Fitting a Helical Minibinder to the Surface of PhnN

A protein surface built largely from loops poses a mixed chemical problem. Nonpolar side chains lie beside charged ones and among exposed backbone groups, so a binder has to cover the greasy patches while leaving the polar atoms with hydrogen-bond partners or access to water. The site considered here is such a surface on ribose 1,5-bisphosphate phosphokinase PhnN from Gammaproteobacteria, and the binder is a 64-residue miniprotein that meets it with two helices.

The target sequence is: MSESRLANTVPNGRLIYVIGASGSGKDSLITYARCALKADHLCCFAHRYITRAANSGGENHVELSELEFEQRVKQGFFSMWWKSNGHLYGVGLEIDYWLEKGVTVIVNGSRAYLSEAIKRYPSLQPLLIDVDPEVLRDRLIKRGRETPHEIDQRVDRAMQYTNFDHLLISRIENNRSLEYAGDKILKFIVGE

The starting binder sequence is: MKKKTIESKEELKAFAEEILRKARTSGPEKRKKQYELLREAQAAYIAIANGVKKPFTFDISLVQ

Structure prediction before any mutation:
Amino acid sequence: MSESRLANTVPNGRLIYVIGASGSGKDSLITYARCALKADHLCCFAHRYITRAANSGGENHVELSELEFEQRVKQGFFSMWWKSNGHLYGVGLEIDYWLEKGVTVIVNGSRAYLSEAIKRYPSLQPLLIDVDPEVLRDRLIKRGRETPHEIDQRVDRAMQYTNFDHLLISRIENNRSLEYAGDKILKFIVGE
Amino acid sequence: MKKKTIESKEELKAFAEEILRKARTSGPEKRKKQYELLREAQAAYIAIANGVKKPFTFDISLVQ
Repeated sequence: MSESRLANTVPNGRLIYVIGASGSGKDSLITYARCALKADHLCCFAHRYITRAANSGGENHVELSELEFEQRVKQGFFSMWWKSNGHLYGVGLEIDYWLEKGVTVIVNGSRAYLSEAIKRYPSLQPLLIDVDPEVLRDRLIKRGRETPHEIDQRVDRAMQYTNFDHLLISRIENNRSLEYAGDKILKFIVGE
Repeated sequence: MKKKTIESKEELKAFAEEILRKARTSGPEKRKKQYELLREAQAAYIAIANGVKKPFTFDISLVQ
């Protein structure tokens, strides 16, 4: 501590927990925001530790074997962890240190795990990437990867996200260009 | 003691946002109590979503 008393208290960082249905563009928006943020913004995008191969594309995660993952669970080394689509996902304890230092932390989260995350982080701010069912349908048709039945199922799941509600939730519609929604998520992250 | 009665989801959202804003600059002891108040607000929010139609009373000294 210097001769002068530290009168300033660094505000605690925000914990932003991003959720969105498959096909909502959540991962693309997170990437957009990560690439657009400047060095003078106190923001960190938490890496996820995943038992999925690191070179599988989309996300720059830390690959763990199931054995290594389970050891970290047993020792309590994750702030959050869940299972989804046959893989294990973890967020490391480093986010606690970042939050204490006033850093805003962005977590690529799971809707199913949200209730558990809130128990540990009462001030957690859910950010829902919302997409109109008809927009999602058009995008899935243009991609051509799904059968009509699979498209219907994904649209139905997205409608469940439309009804999701939470005390601290914020919503960003991803019905237009990446840049349109990307600018909105950037403003939300930097506190505008 | 200062108390506020809240009956709607919209009022609870505004209240929670105020708690959050204050907590970010509060010391650790006050912040811990503000997080407990957030949990109370969340419980009320869930109750209203489930059809409970009674008012909820909160100690607002932590957000003054």

Every structure and every effect on binding below is a computed prediction, presumably a fair guess but never a measurement. Each step mutates the best design so far, called the parent, and is judged against it. Residues of PhnN are marked as target residues, and all others belong to the binder.

Step 1 makes the mutations K13F/L20Q/Q42L. On helix 1, K13 hydrogen-bonds to the backbone of target H166 and rests on target L167, while L20 lies against target S123 and Q125. On helix 2, Q42 touches target H166 and L167. Predicted affinity falls sharply, and the variant cannot be placed reliably on the target. Exchanging polar and nonpolar character at these positions probably spoils the match, although no single mutation can be blamed.

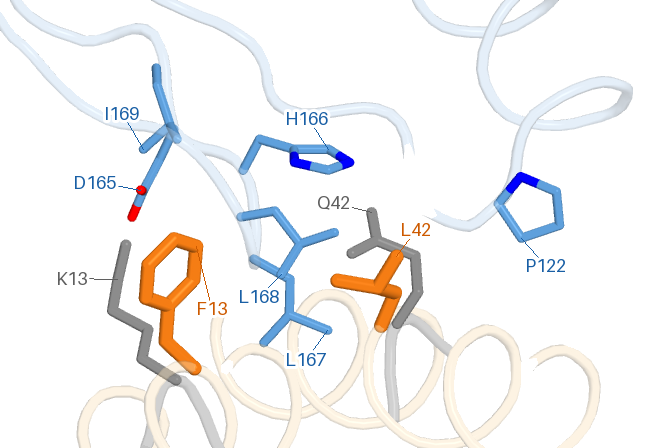
K13F and Q42L laid onto the parent's pose near target P122 and D165 to I169, with old side chains in gray, new ones in orange and target residues in blue. In every panel, a dashed line is a polar contact in that particular model; the text counts only contacts that most of the models share.

Step 2, L20Y, changes only the leucine that lies against target S123 and Q125. The variant is expected to be a much weaker binder, and no convincing complex emerges. A likely explanation is that the large, rigid tyrosine ring does not fit the space that leucine occupies.

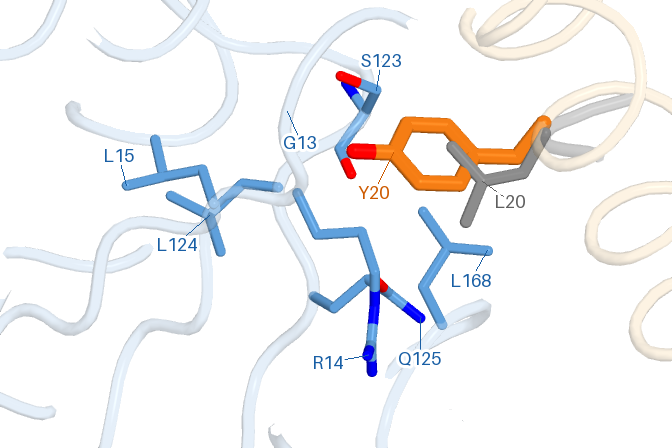
L20Y laid onto the parent's pose, with target residues including R14, S123, Q125 and L168.

In step 3, Q42H replaces the glutamine next to target H166 and L167. The mutation is predicted to be advantageous, and this design becomes the parent. H42 sits against target I118, P122 and L167 and hydrogen-bonds to the backbone of target P122. Elsewhere, A16 gains contact with target L168, and R31 meets target P11 and bonds to its backbone. Histidine seems to suit this spot because its compact ring can cover nonpolar side chains while a ring nitrogen satisfies the backbone beside them.

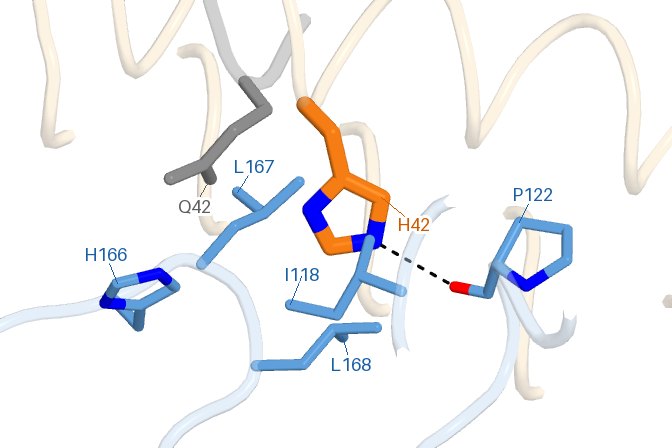
Q42H with target I118, P122, H166, L167 and L168.

Step 4 introduces R24N on helix 1, where the arginine lies close to another positive side chain, target R14. The variant scores below the parent. N24 makes no lasting contact, and the salt bridge from K9 to target D165 disappears, although Y45 gains a hydrogen bond to the backbone of target H166. Any relief of charge repulsion is apparently outweighed, perhaps because the shorter side chain cannot reach the target.

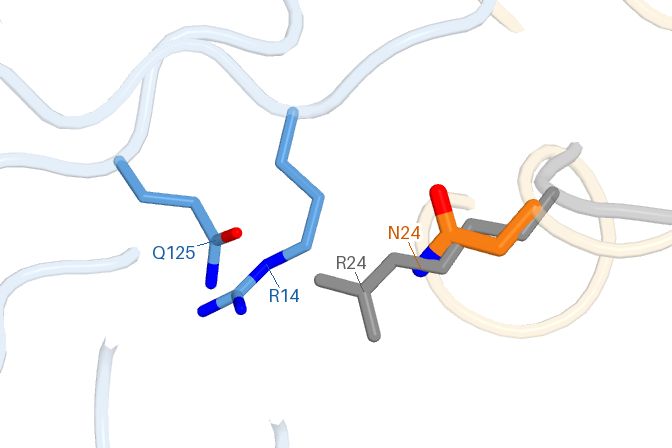
R24N with target R14 and Q125.

Step 5, A41I, enlarges a helix 2 alanine that only grazes target L167. Predicted affinity is essentially unchanged, and the parent is kept. I41 does pack against target L167, but A16 loses its contact with target L168 and R31 no longer rests on target P11. The gain and the losses may cancel.

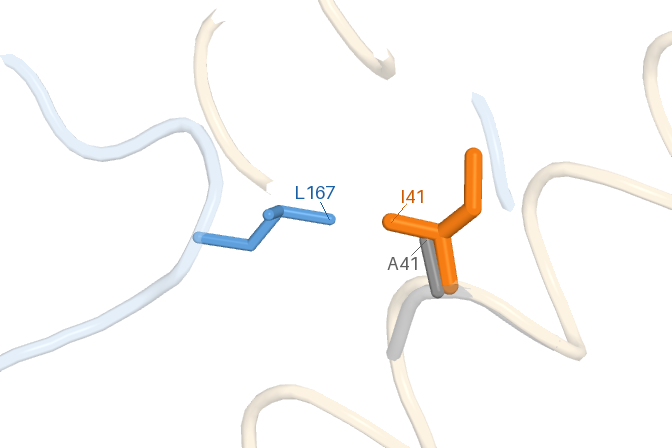
A41I beside target L167.

Farther along helix 2, step 6 applies A49G to a residue with no consistent contact with the target. The mutation is predicted to be harmless, but it brings no gain and is not retained. Glycine makes no contact either, and its usual cost to helix stability is not evident here.

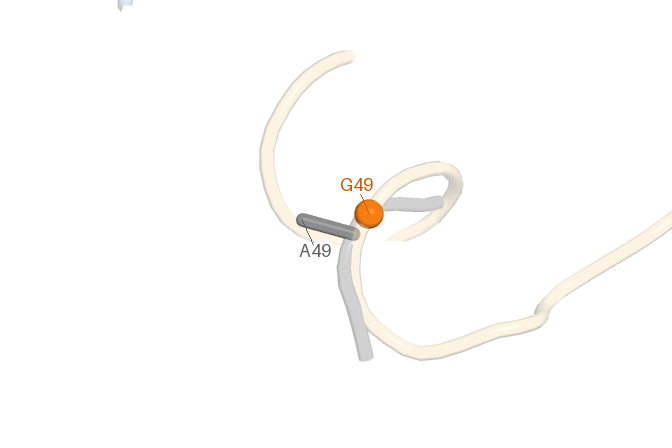
A49G, with no target residue near enough to be drawn.

Step 7 makes H42F, replacing the ring that touches target I118, P122 and L167 and bonds to the backbone of target P122. This is predicted to be severely damaging, and the binder no longer has a well-defined position. Phenylalanine is somewhat larger than histidine, and its side chain cannot form that hydrogen bond. Glutamine and histidine both support a modelled complex, whereas phenylalanine and the leucine-containing variant of step 1 do not, which suggests that position 42 needs a polar group.

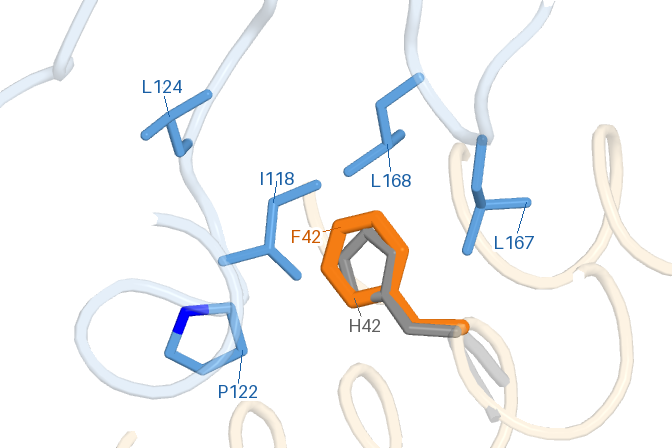
H42F laid onto the parent's pose among target I118, P122, L124, L167 and L168.

In step 8, R24D reverses the charge of the arginine near target R14. The variant scores far below the parent and yields no trustworthy bound structure. Simple electrostatics would favor aspartate here, so the parent's contacts do not explain the result. Aspartate and asparagine are both short and are poorer helix formers than arginine, which may be why both replacements fare badly.

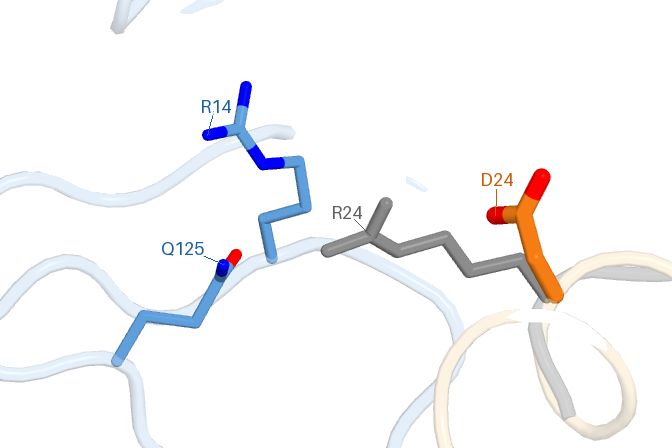
R24D laid onto the parent's pose near target R14 and Q125.

Step 9 combines K13R/E17K/P28K. In the current parent, K13 forms a salt bridge with target D165 and rests on target L167, E17 brushes target L168, and P28, early in helix 2, just reaches target V10. Predicted affinity rises, and all three mutations pass into the new parent. R13 keeps the contact with target L167 but loses the salt bridge, and K17 remains marginal. K28 lies against target V10 and forms a salt bridge with target E100. That new ion pair is a plausible source of the gain, but the mutations arrive together and their effects cannot be separated.

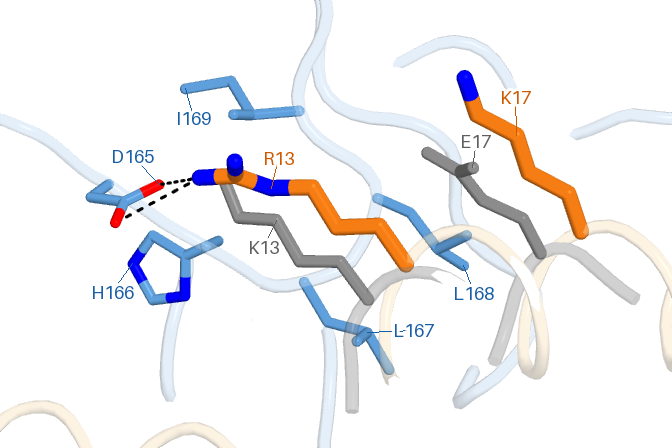
K13R and E17K with target D165, H166, L167, L168 and I169.

Step 10 alters helix 2 with K32E/Y35L/A41G. K32 touches target V10, and A41 lies at the edge of target L167. Y35 spreads across target V10, P11, P122 and S123 and hydrogen-bonds to the backbone of target P11. The resulting design is expected to be a weaker binder. L35 reaches only target P122, E32 loses hold of the target, and G41 stays peripheral. R24 gains hydrogen bonds to target N12, but A16 parts from target L168, and K28 from target V10 and E100. Losing a tyrosine that spans two target loops is a likely cost, though the charge reversal and the glycine may contribute.

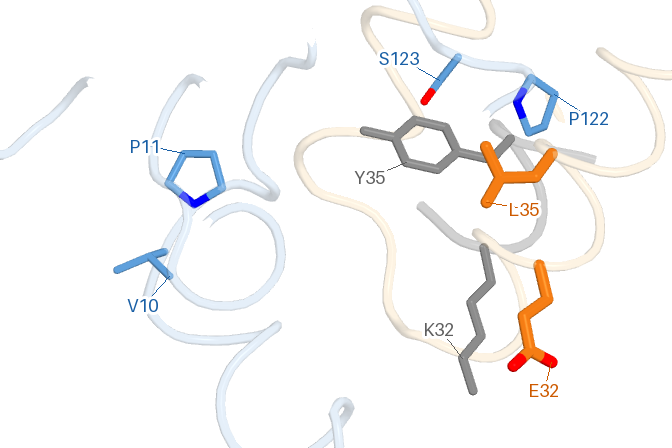
Y35L and K32E with target V10, P11, P122 and S123.

Step 11 introduces L12V/R39Y/A41V. L12 and A41 each skim target L167, while R39 rests on target P122 and hydrogen-bonds to the backbone of target K119. The combination is predicted to be harmful. Y39 lies against target I118, K119 and P122 without the hydrogen bond, V41 meets target L167, and V12 still hardly reaches it. Meanwhile, A16 loses target L168, L20 loses target Q125, and K28 loses target V10. Added bulk on helix 2 may shift the binder enough to loosen these contacts, but the responsible mutation is not isolated.

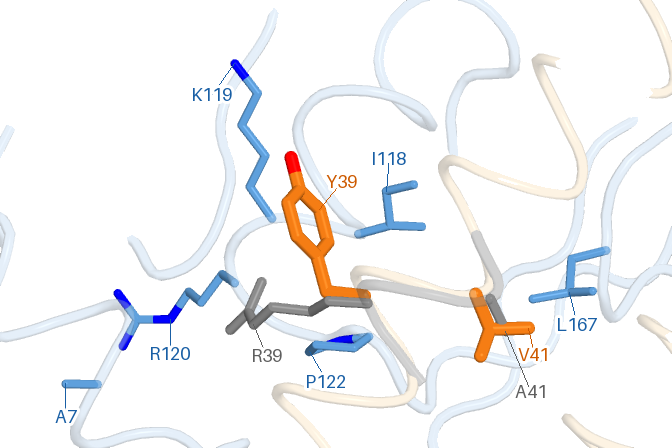
R39Y and A41V with target residues including I118, K119, P122 and L167.

In step 12 the mutations are R13K/L20M/Q34M. R13 rests on target L167, L20 lies against target S123, Q125 and L168, and Q34 has no regular partner on the target. The variant scores level with the parent, which stays in place. M20 keeps the same neighbors as leucine, suggesting that a flexible nonpolar chain fits where tyrosine does not. K13 regains the salt bridge to target D165, and R31 hydrogen-bonds to target N12. These gains may be offset as A16 leaves target L168 and K28 loses its salt bridge to target E100.

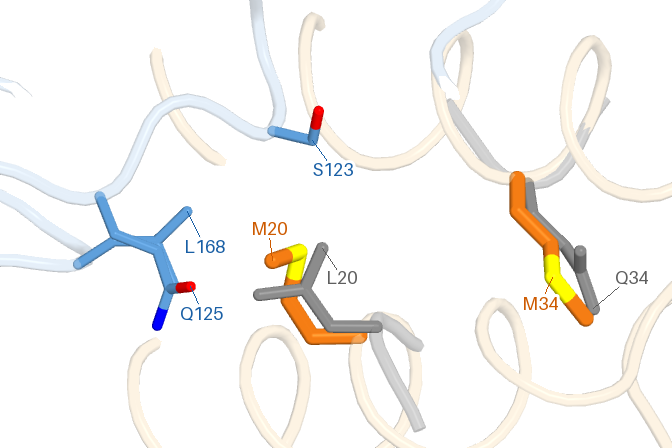
L20M and Q34M with target S123, Q125 and L168.

Step 13, K30L, replaces a helix 2 lysine that does not engage the target. Predicted affinity holds about steady, and the mutation is not carried forward. The leucine also finds no partner, so its nonpolar surface presumably adds nothing to the interface.

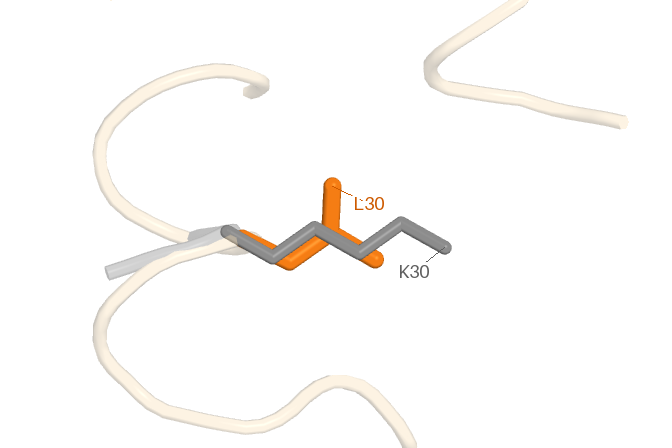
K30L, with no target residue close enough to appear.

Step 14 makes E7S at a loop position with no persistent target contact. The variant is expected to bind about as well as the parent, which is retained. Serine likewise stays out of the interface, which probably explains why removing the charge matters so little.

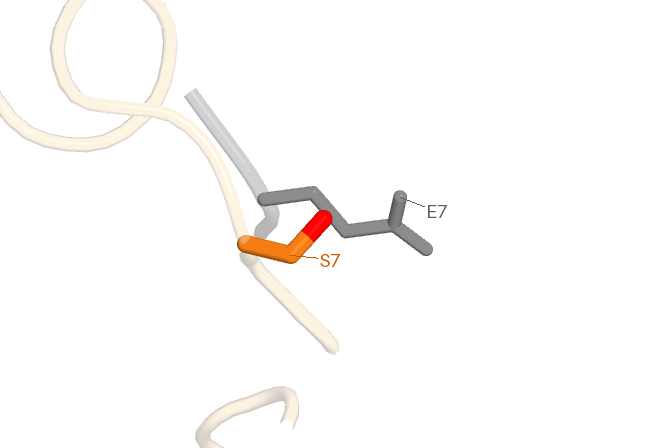
E7S, with no target residue within drawing range.

In step 15, R39K replaces the arginine that rests on target P122 and bonds to the backbone of target K119. The mutation is predicted to be tolerated, with no advantage over the parent. K39 keeps the contact with target P122 but lacks the hydrogen bond. That bond therefore appears dispensable, at least when a long, positive side chain remains.

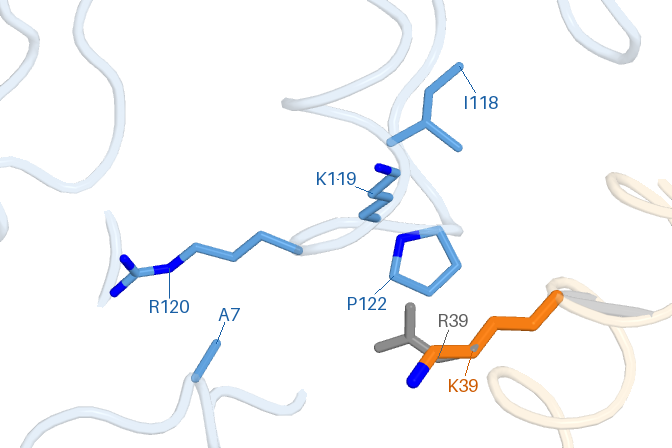
R39K with target A7, I118, K119, R120 and P122.

The best design overall is the one from step 9, which carries K13R/E17K/P28K/Q42H relative to the start. It is expected to be a much stronger binder than the starting design, and its interface is modelled with confidence.

Its sequence is: MKKKTIESKEELRAFAKEILRKARTSGKEKRKKQYELLREAHAAYIAIANGVKKPFTFDISLVQ

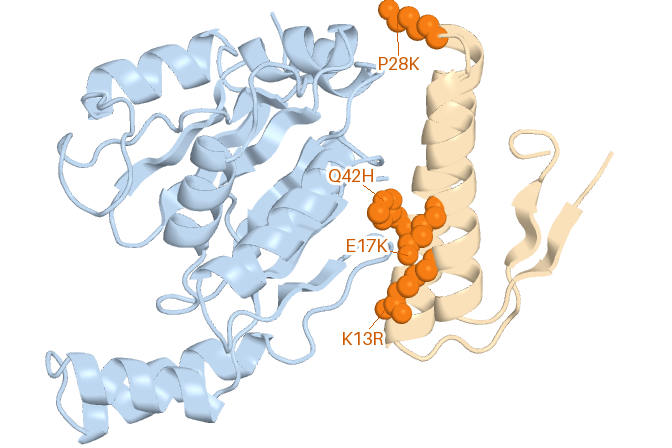
The whole final complex, with the target in pale blue, the binder in pale orange and the side chains that differ from the start as orange spheres.

On this target, the predictions favor side chains that combine nonpolar packing with polar contacts. The clearest case is position 42, where histidine covers target I118, P122 and L167 while bonding to the target backbone. Y35 plays a similar part between target P11 and P122, as does Y45 along target D165 to L167, although Y35 is changed only alongside other residues and Y45 is never changed. Position 20 appears to want a nonpolar, nonaromatic side chain such as leucine or methionine, with A16 and L38 supplying further packing.

Around these positions, the predictions favor long, positive side chains. K9 pairs with target D165 and K28 with target E100, R31 and K32 lie against target V10, and either lysine or arginine seems acceptable at positions 13 and 39. Arginine is preferred at position 24 despite nearby target R14, and in the final model it touches target E192 and bonds to its backbone. The substitutions to avoid are tyrosine at 20, a purely nonpolar side chain at 42, and asparagine or aspartate at 24. Extra bulk at 41 and the changes tried outside the interface, at 7, 30 and 49, offer no predicted gain.